Editing a nanobody against ribosomal protein bL21

The target is bacterial large ribosomal subunit protein bL21: MYAVVRLAGEQVFVKPDDIIEVPKLDVVEGSTIRCEDVLLFSDGKDVKVGRPLVDGVSVLAEVLEHGKARKVIVFKMKRRKNYRRKNGHRQGFTRLKIKEISA

The starting nanobody, numbered sequentially along its chain, is: QVQLVESGGGLVQAGGSLRLSCVVSGSISNVLMMGWYRQAPGKQRELVAAIFYDGGIGYVDSVKGRFTISKDNAKKTVYLQMNSLKPEDTADYFCNLVPEEDRREWVWGQGTQVTVSS

All structures and binding effects here come from computer prediction, not laboratory measurement.

1. Problem: Is R103H predicted to bind better than, worse than or the same as the starting design, our first reference? Solution: About the same. In CDR3, R103 hydrogen-bonds to the backbone of the target's F13 and forms a salt bridge with its D18, but sits near its like-charged K15. Histidine keeps the backbone bond and hydrogen-bonds to D18. Losing the repulsion may offset losing the salt bridge. The reference stays.

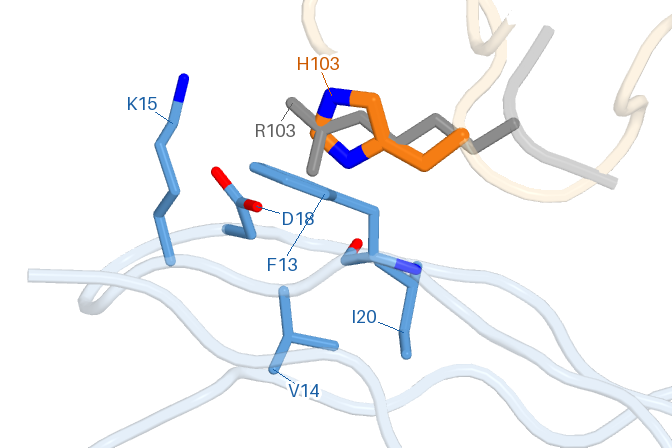
R103H near the target's F13, K15 and D18, with the old side chain gray, the new one orange and target residues blue. Throughout, dashed lines are the polar contacts of just the one model drawn; the text goes by what most predictions agree on, which may be fewer bonds.

2. Problem: If F52A is the only difference from the reference, does predicted binding stay the same? Solution: No, it increases. F52 in CDR2 lies against the target's Y2, F13, L40 and V47, while alanine reaches only Y2. However, the binder's M33 now meets the target's V4, and its L47 meets the target's L40. Removing the ring may let these neighbors settle onto the hydrophobic surface. This mutant becomes the reference.

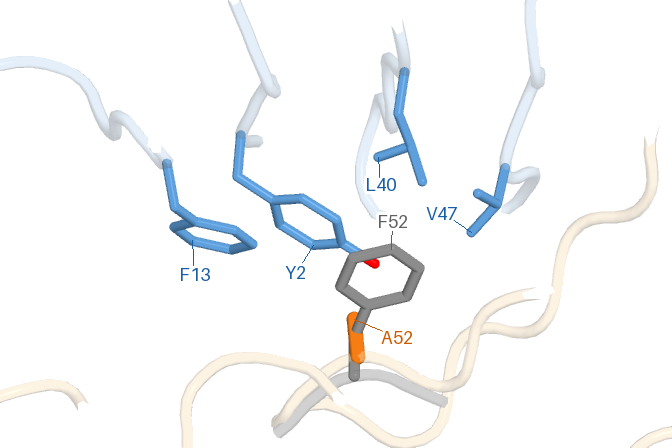
F52A with the target's Y2, F13, L40 and V47.

3. Problem: With G58R, is modelled binding tightened or loosened? Solution: Greatly loosened, by the look of it. G58 in CDR2 just grazes the target's V47 and V49, and with arginine the model cannot place the nanobody reliably. A long, charged side chain probably fits poorly beside those valines. We keep glycine.

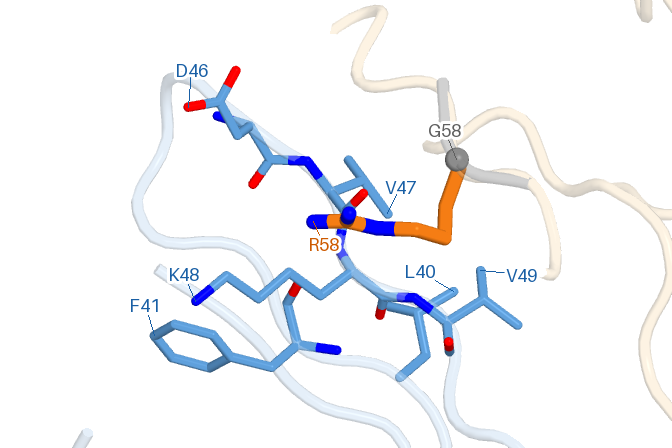
G58R, laid onto the reference's pose, near the target's V47 and V49.

4. Problem: How does G56K/G58A/R104Q compare with the reference in predicted binding? Solution: It is far worse. In CDR2, K56 bonds to the backbone of the target's G44 and lies along its K45 and V47, and A58 also meets V47. In CDR3, Q104 bonds to the backbone of the target's E21 but gives up arginine's salt bridge with E10. The binder's Y37 and L47 also lose their hold on the target's Q11 and L40, respectively. These losses may outweigh the gains, though no single edit can be blamed. None is kept.

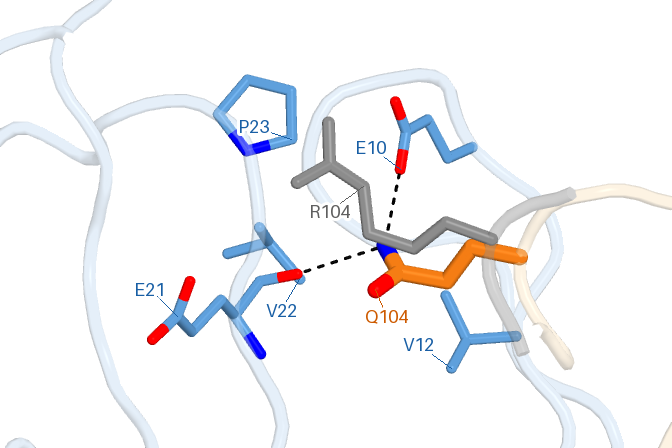
R104Q with the target's E10, V12 and E21.

5. Problem: Would G56L/I57T/P99L leave predicted binding unchanged? Solution: No, it would increase. Where G56 only skims the target, leucine rests against its G44, K45 and V47. Position 57 still brushes the target's V47, and position 99 in CDR3 makes no lasting contact before or after. The binder's M33 gains the target's L40, and R104 gains its V12, although Y53 and W106 each give up some packing. Leucine's added nonpolar surface at 56 is a plausible cause, but the edits are not tested separately. All three enter the reference.

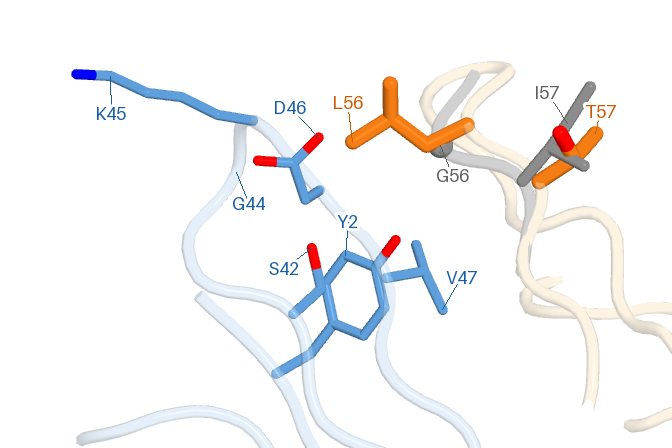
G56L and I57T near the target's G44, K45 and V47.

6. Problem: Does R104Q alone tighten or loosen modelled binding? Solution: It appears to loosen it. Glutamine keeps the bond to the backbone of the target's E21 but loses the salt bridge with E10 and the packing against V12 and V22. The binder's M33, V98 and R103 lose contacts too. In this pose, arginine's charge and reach both seem useful, and it stays.

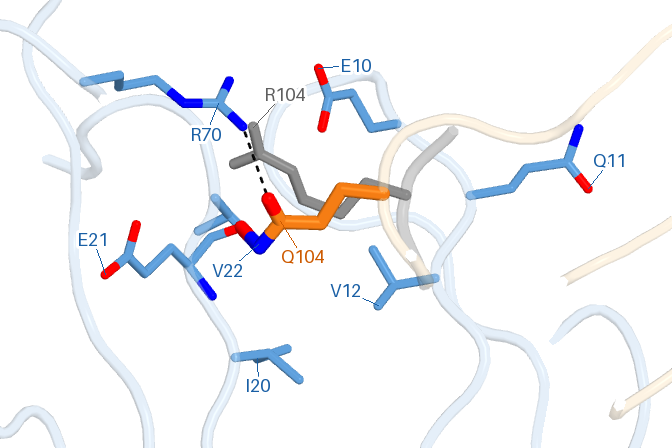
R104Q among the target's E10, V12, E21 and V22.

7. Problem: Is D54Y/Y59F/R103N expected to bind better, worse or the same? Solution: Far worse, with no dependable docking. The edits replace D54 in CDR2, which hydrogen-bonds to the target's Y2, along with Y59, which skims its V49, and R103, which pairs with its D18. Losing either polar interaction could matter, but this mutant cannot separate them. The reference stands.

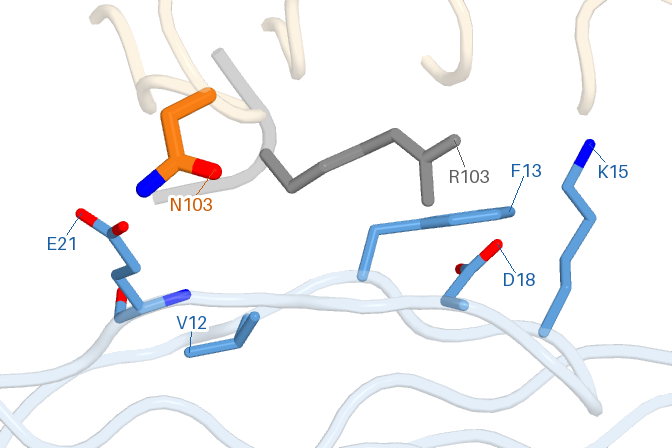
R103N, laid onto the reference's pose, near the target's F13, K15 and D18.

8. Problem: If L32M/L56F/R103T is the only change, does predicted binding hold steady? Solution: No, it falls sharply, and the binding mode becomes uncertain. In the reference, L32 in CDR1 leans on the target's F13, L56 fits against its G44, K45 and V47, and R103 pairs with its D18. Reshaping two hydrophobic contacts while removing a salt bridge may be too much at once. We drop all three edits.

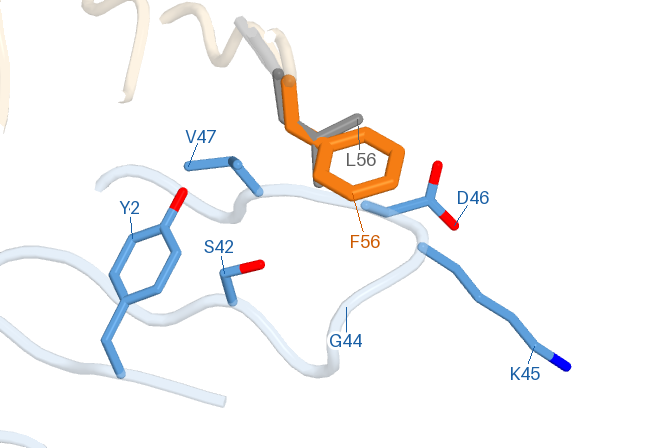
L56F beside the target's G44, K45 and V47.

9. Problem: With L56D/Y59S/R104I, is the modelled grip tighter or looser? Solution: Much looser, it seems, as no trustworthy arrangement emerges. Aspartate puts a charge where leucine covers the target's V47, isoleucine cannot form a salt bridge with its E10, and serine removes a ring from near its V49. The first two look like the costlier changes, but that is inference. Nothing carries forward.

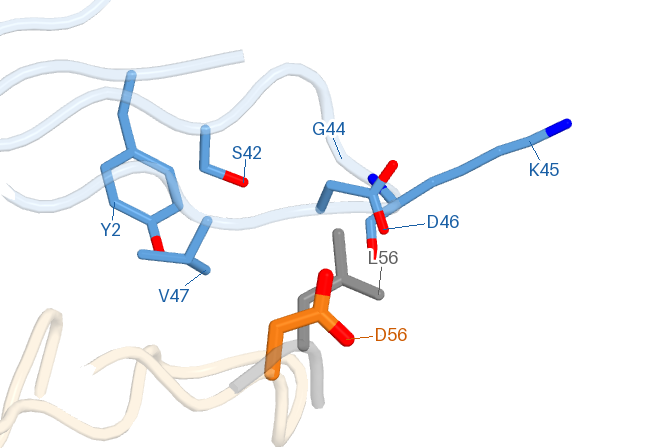
L56D beside the target's G44, K45 and V47.

10. Problem: Is D54G better than, worse than or level with the reference in predicted binding? Solution: Far worse. D54 both hydrogen-bonds to the target's Y2 and nestles against it. Glycine has no side chain for either job and makes the loop more flexible, and the model no longer settles on a pose. This lone edit suggests that D54 is an anchor, and we keep it.

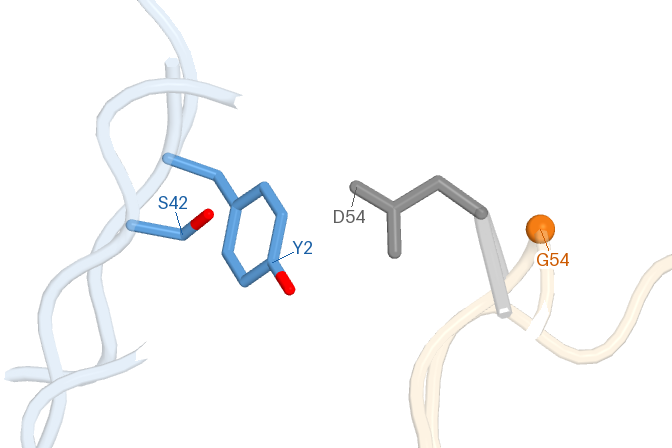
D54G near the target's Y2 and S42.

11. Problem: Would predicted binding remain the same with L32I/L56Y/R104N? Solution: No, it would drop steeply. I32 still meets the target's F13, but Y56 touches only its G44 and K45, missing V47. N104 retains just the bond to the backbone of the target's E21, and the binder's V98 leaves the target's F13. Thinner nonpolar contact and the lost salt bridge may share the blame. The reference is unchanged.

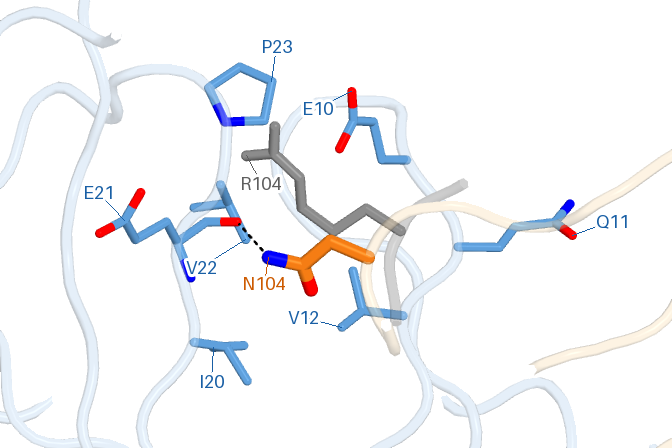
R104N with the target's E10, V12 and E21.

12. Problem: Does E101G tighten or loosen binding in the model? Solution: It appears to tighten it. Neither residue at this CDR3 position holds onto the target, but the surrounding contacts shift. The binder's D102 gains a backbone-to-backbone hydrogen bond with the target's E21. R103 leaves the target's F13, D18 and like-charged K15, and R104 takes over at F13 and D18. The binder's Y37 and Y53 add packing with the target's Q11 and K15, respectively. Glycine's flexibility may let the loop seat better. This is the new reference.

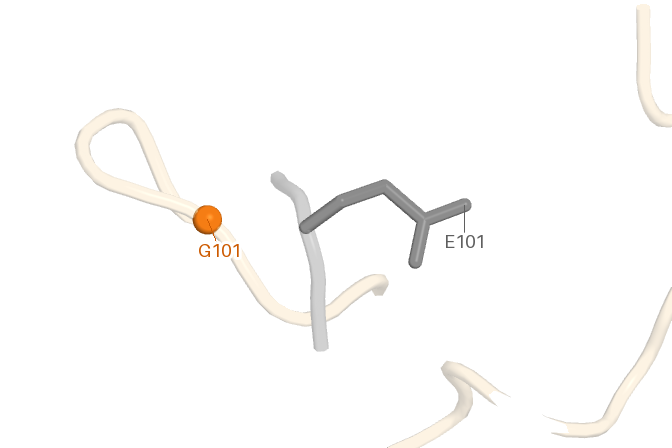
E101G, with no target residue close enough to be drawn.

13. Problem: How does D54E compare with the reference for predicted binding? Solution: It is worse. Glutamate keeps the charge, the hydrogen bond and the packing with the target's Y2, but the binder's neighboring Y53 loses the target's K15. The extra carbon may nudge the loop out of place. Aspartate stays.

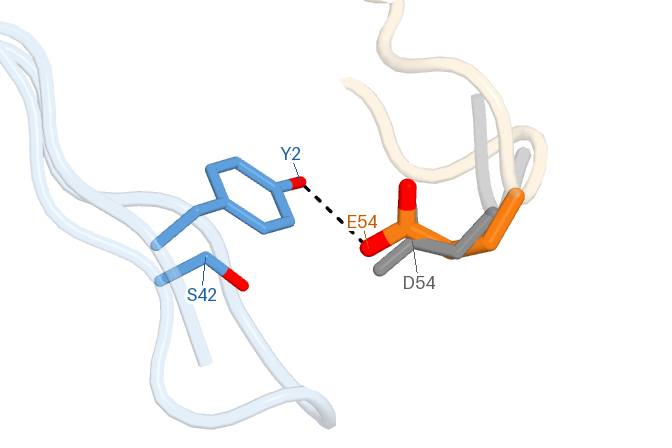
D54E near the target's Y2 and S42.

14. Problem: If D54T is the sole difference, is predicted binding preserved? Solution: No, it decreases greatly. Threonine only grazes the target's Y2, and the hydrogen bond is gone. Together with the glycine and glutamate mutants, this suggests that the site prefers a carboxylate at aspartate's length. We retain D54.

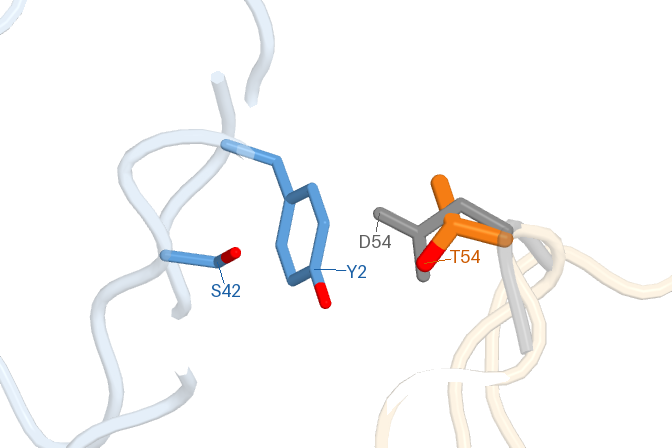
D54T near the target's Y2 and S42.

15. Problem: With Y59S, is modelled binding tightened or loosened? Solution: Seemingly neither. Tyrosine and serine both only skim the target's V49, and the binder's V60 picks up contact with the target's R51. The ring appears to contribute little at this edge of CDR2. The reference stays.

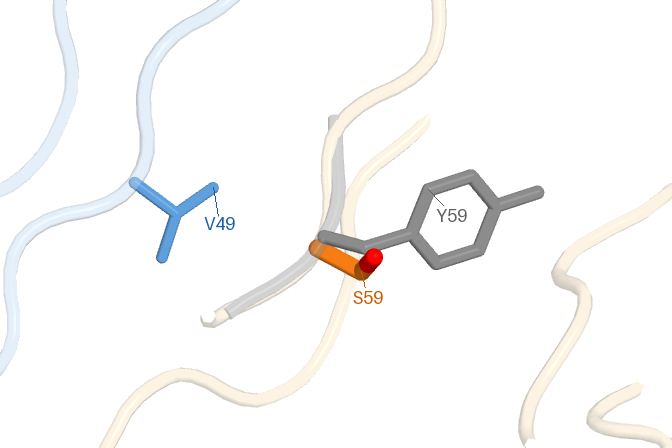
Y59S near the target's V49.

16. Problem: Is Y53L/L56Y/T57Y predicted to be a better, worse or equal binder? Solution: Far worse, with no reliable placement on the target. The mutant removes the ring of Y53, which spans the target's Y2, F13 and K15, and adds rings at 56 and 57, near its V47. Lost aromatic contact or crowding within CDR2 could each explain the result. None of the edits is adopted.

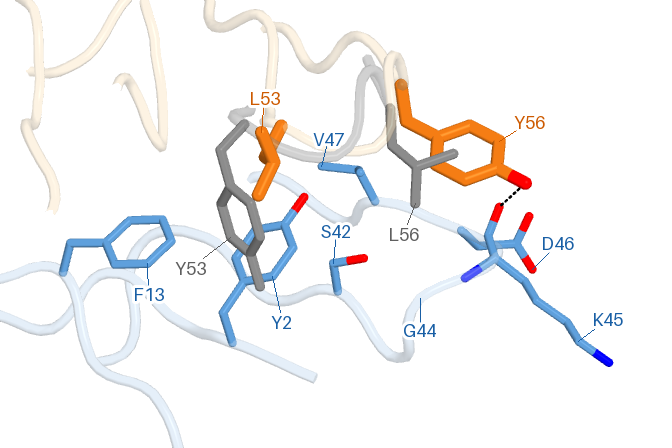
L56Y and Y53L near the target's Y2, F13, K15 and V47.

17. Problem: In the reference that now carries G101, would R104Q leave predicted binding the same? Solution: Yes, roughly. Glutamine keeps the bond to the backbone of the target's F13 and rests against that residue, while losing arginine's contacts with D18 and I20. The binder's W106 gains the target's V12, but M33, V98 and D102 lose contacts. The contacts alone do not explain the tie. Since this edit hurts in mutant 6, arginine's value seems to depend on how the loop sits. R104 stays.

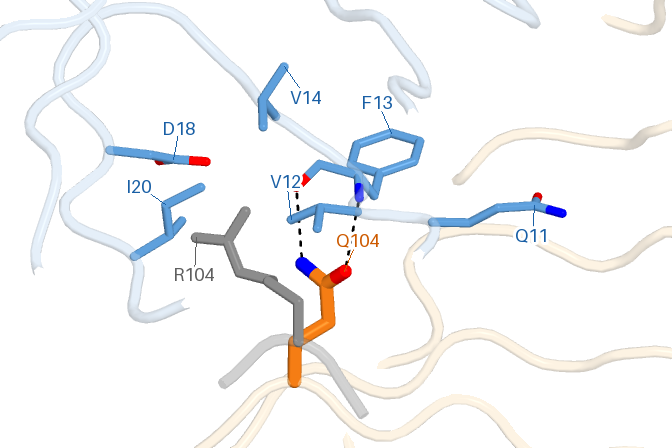
R104Q with the target's F13, D18 and I20.

18. Problem: Does A52T/Y53M/Y59V tighten or loosen predicted binding? Solution: It loosens it greatly, by the look of it. T52 still meets the target's Y2 and V59 still skims its V49, but M53 keeps none of tyrosine's contacts with the target's Y2, F13 and K15. The binder's D54 and L56 also lose some packing. The missing ring is the likeliest cause, though it is not isolated. The reference stands.

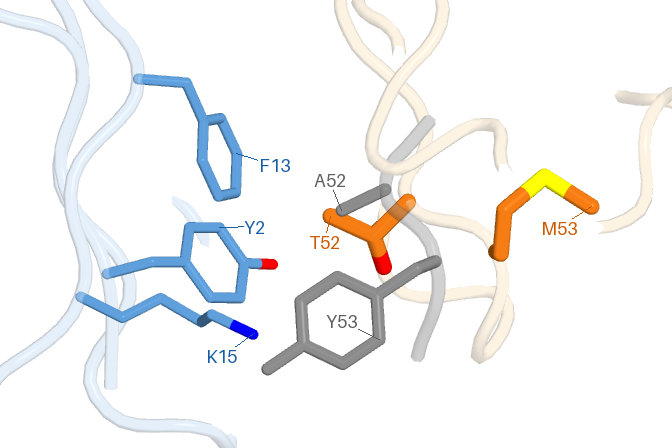
Y53M and A52T with the target's Y2, F13 and K15.

The best design carries F52A/G56L/I57T/P99L/E101G. It is predicted to bind far better than the start, with a confidently modelled interface.

Its sequence is: QVQLVESGGGLVQAGGSLRLSCVVSGSISNVLMMGWYRQAPGKQRELVAAIAYDGLTGYVDSVKGRFTISKDNAKKTVYLQMNSLKPEDTADYFCNLVLEGDRREWVWGQGTQVTVSS

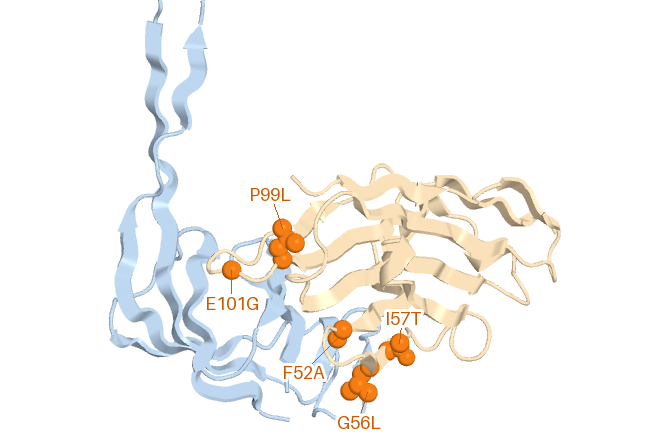
The final complex, with the target pale blue, the binder pale orange and side chains that differ from the start as orange spheres.

What does bL21 want from a binder? The predictions favor nonpolar cover for the target's V4, F13, L40 and V49, supplied by the binder's L32, M33, L47, V98 and W106. Around the target's Y2, they favor a small residue at binder position 52 and, most clearly, aspartate at 54. Tyrosine at 53 and leucine at 56 also look well suited, though that evidence comes from combined edits.

Polar contacts complete the modelled interface: the binder's Y37 and W106 hydrogen-bond to the target's Q11, and its D61 pairs with the target's R51. In CDR3, the predictions favor glycine at 101, with D102 bonding to the backbone of the target's E21 and R104 reaching its F13 and D18. In that arrangement glutamine is tolerated at 104, as is serine at 59. The predictions argue against replacing D54, restoring the bulky ring at 52 or putting arginine at 58. More tentatively, they also discourage removing the ring at 53 or placing charged or aromatic residues at 56.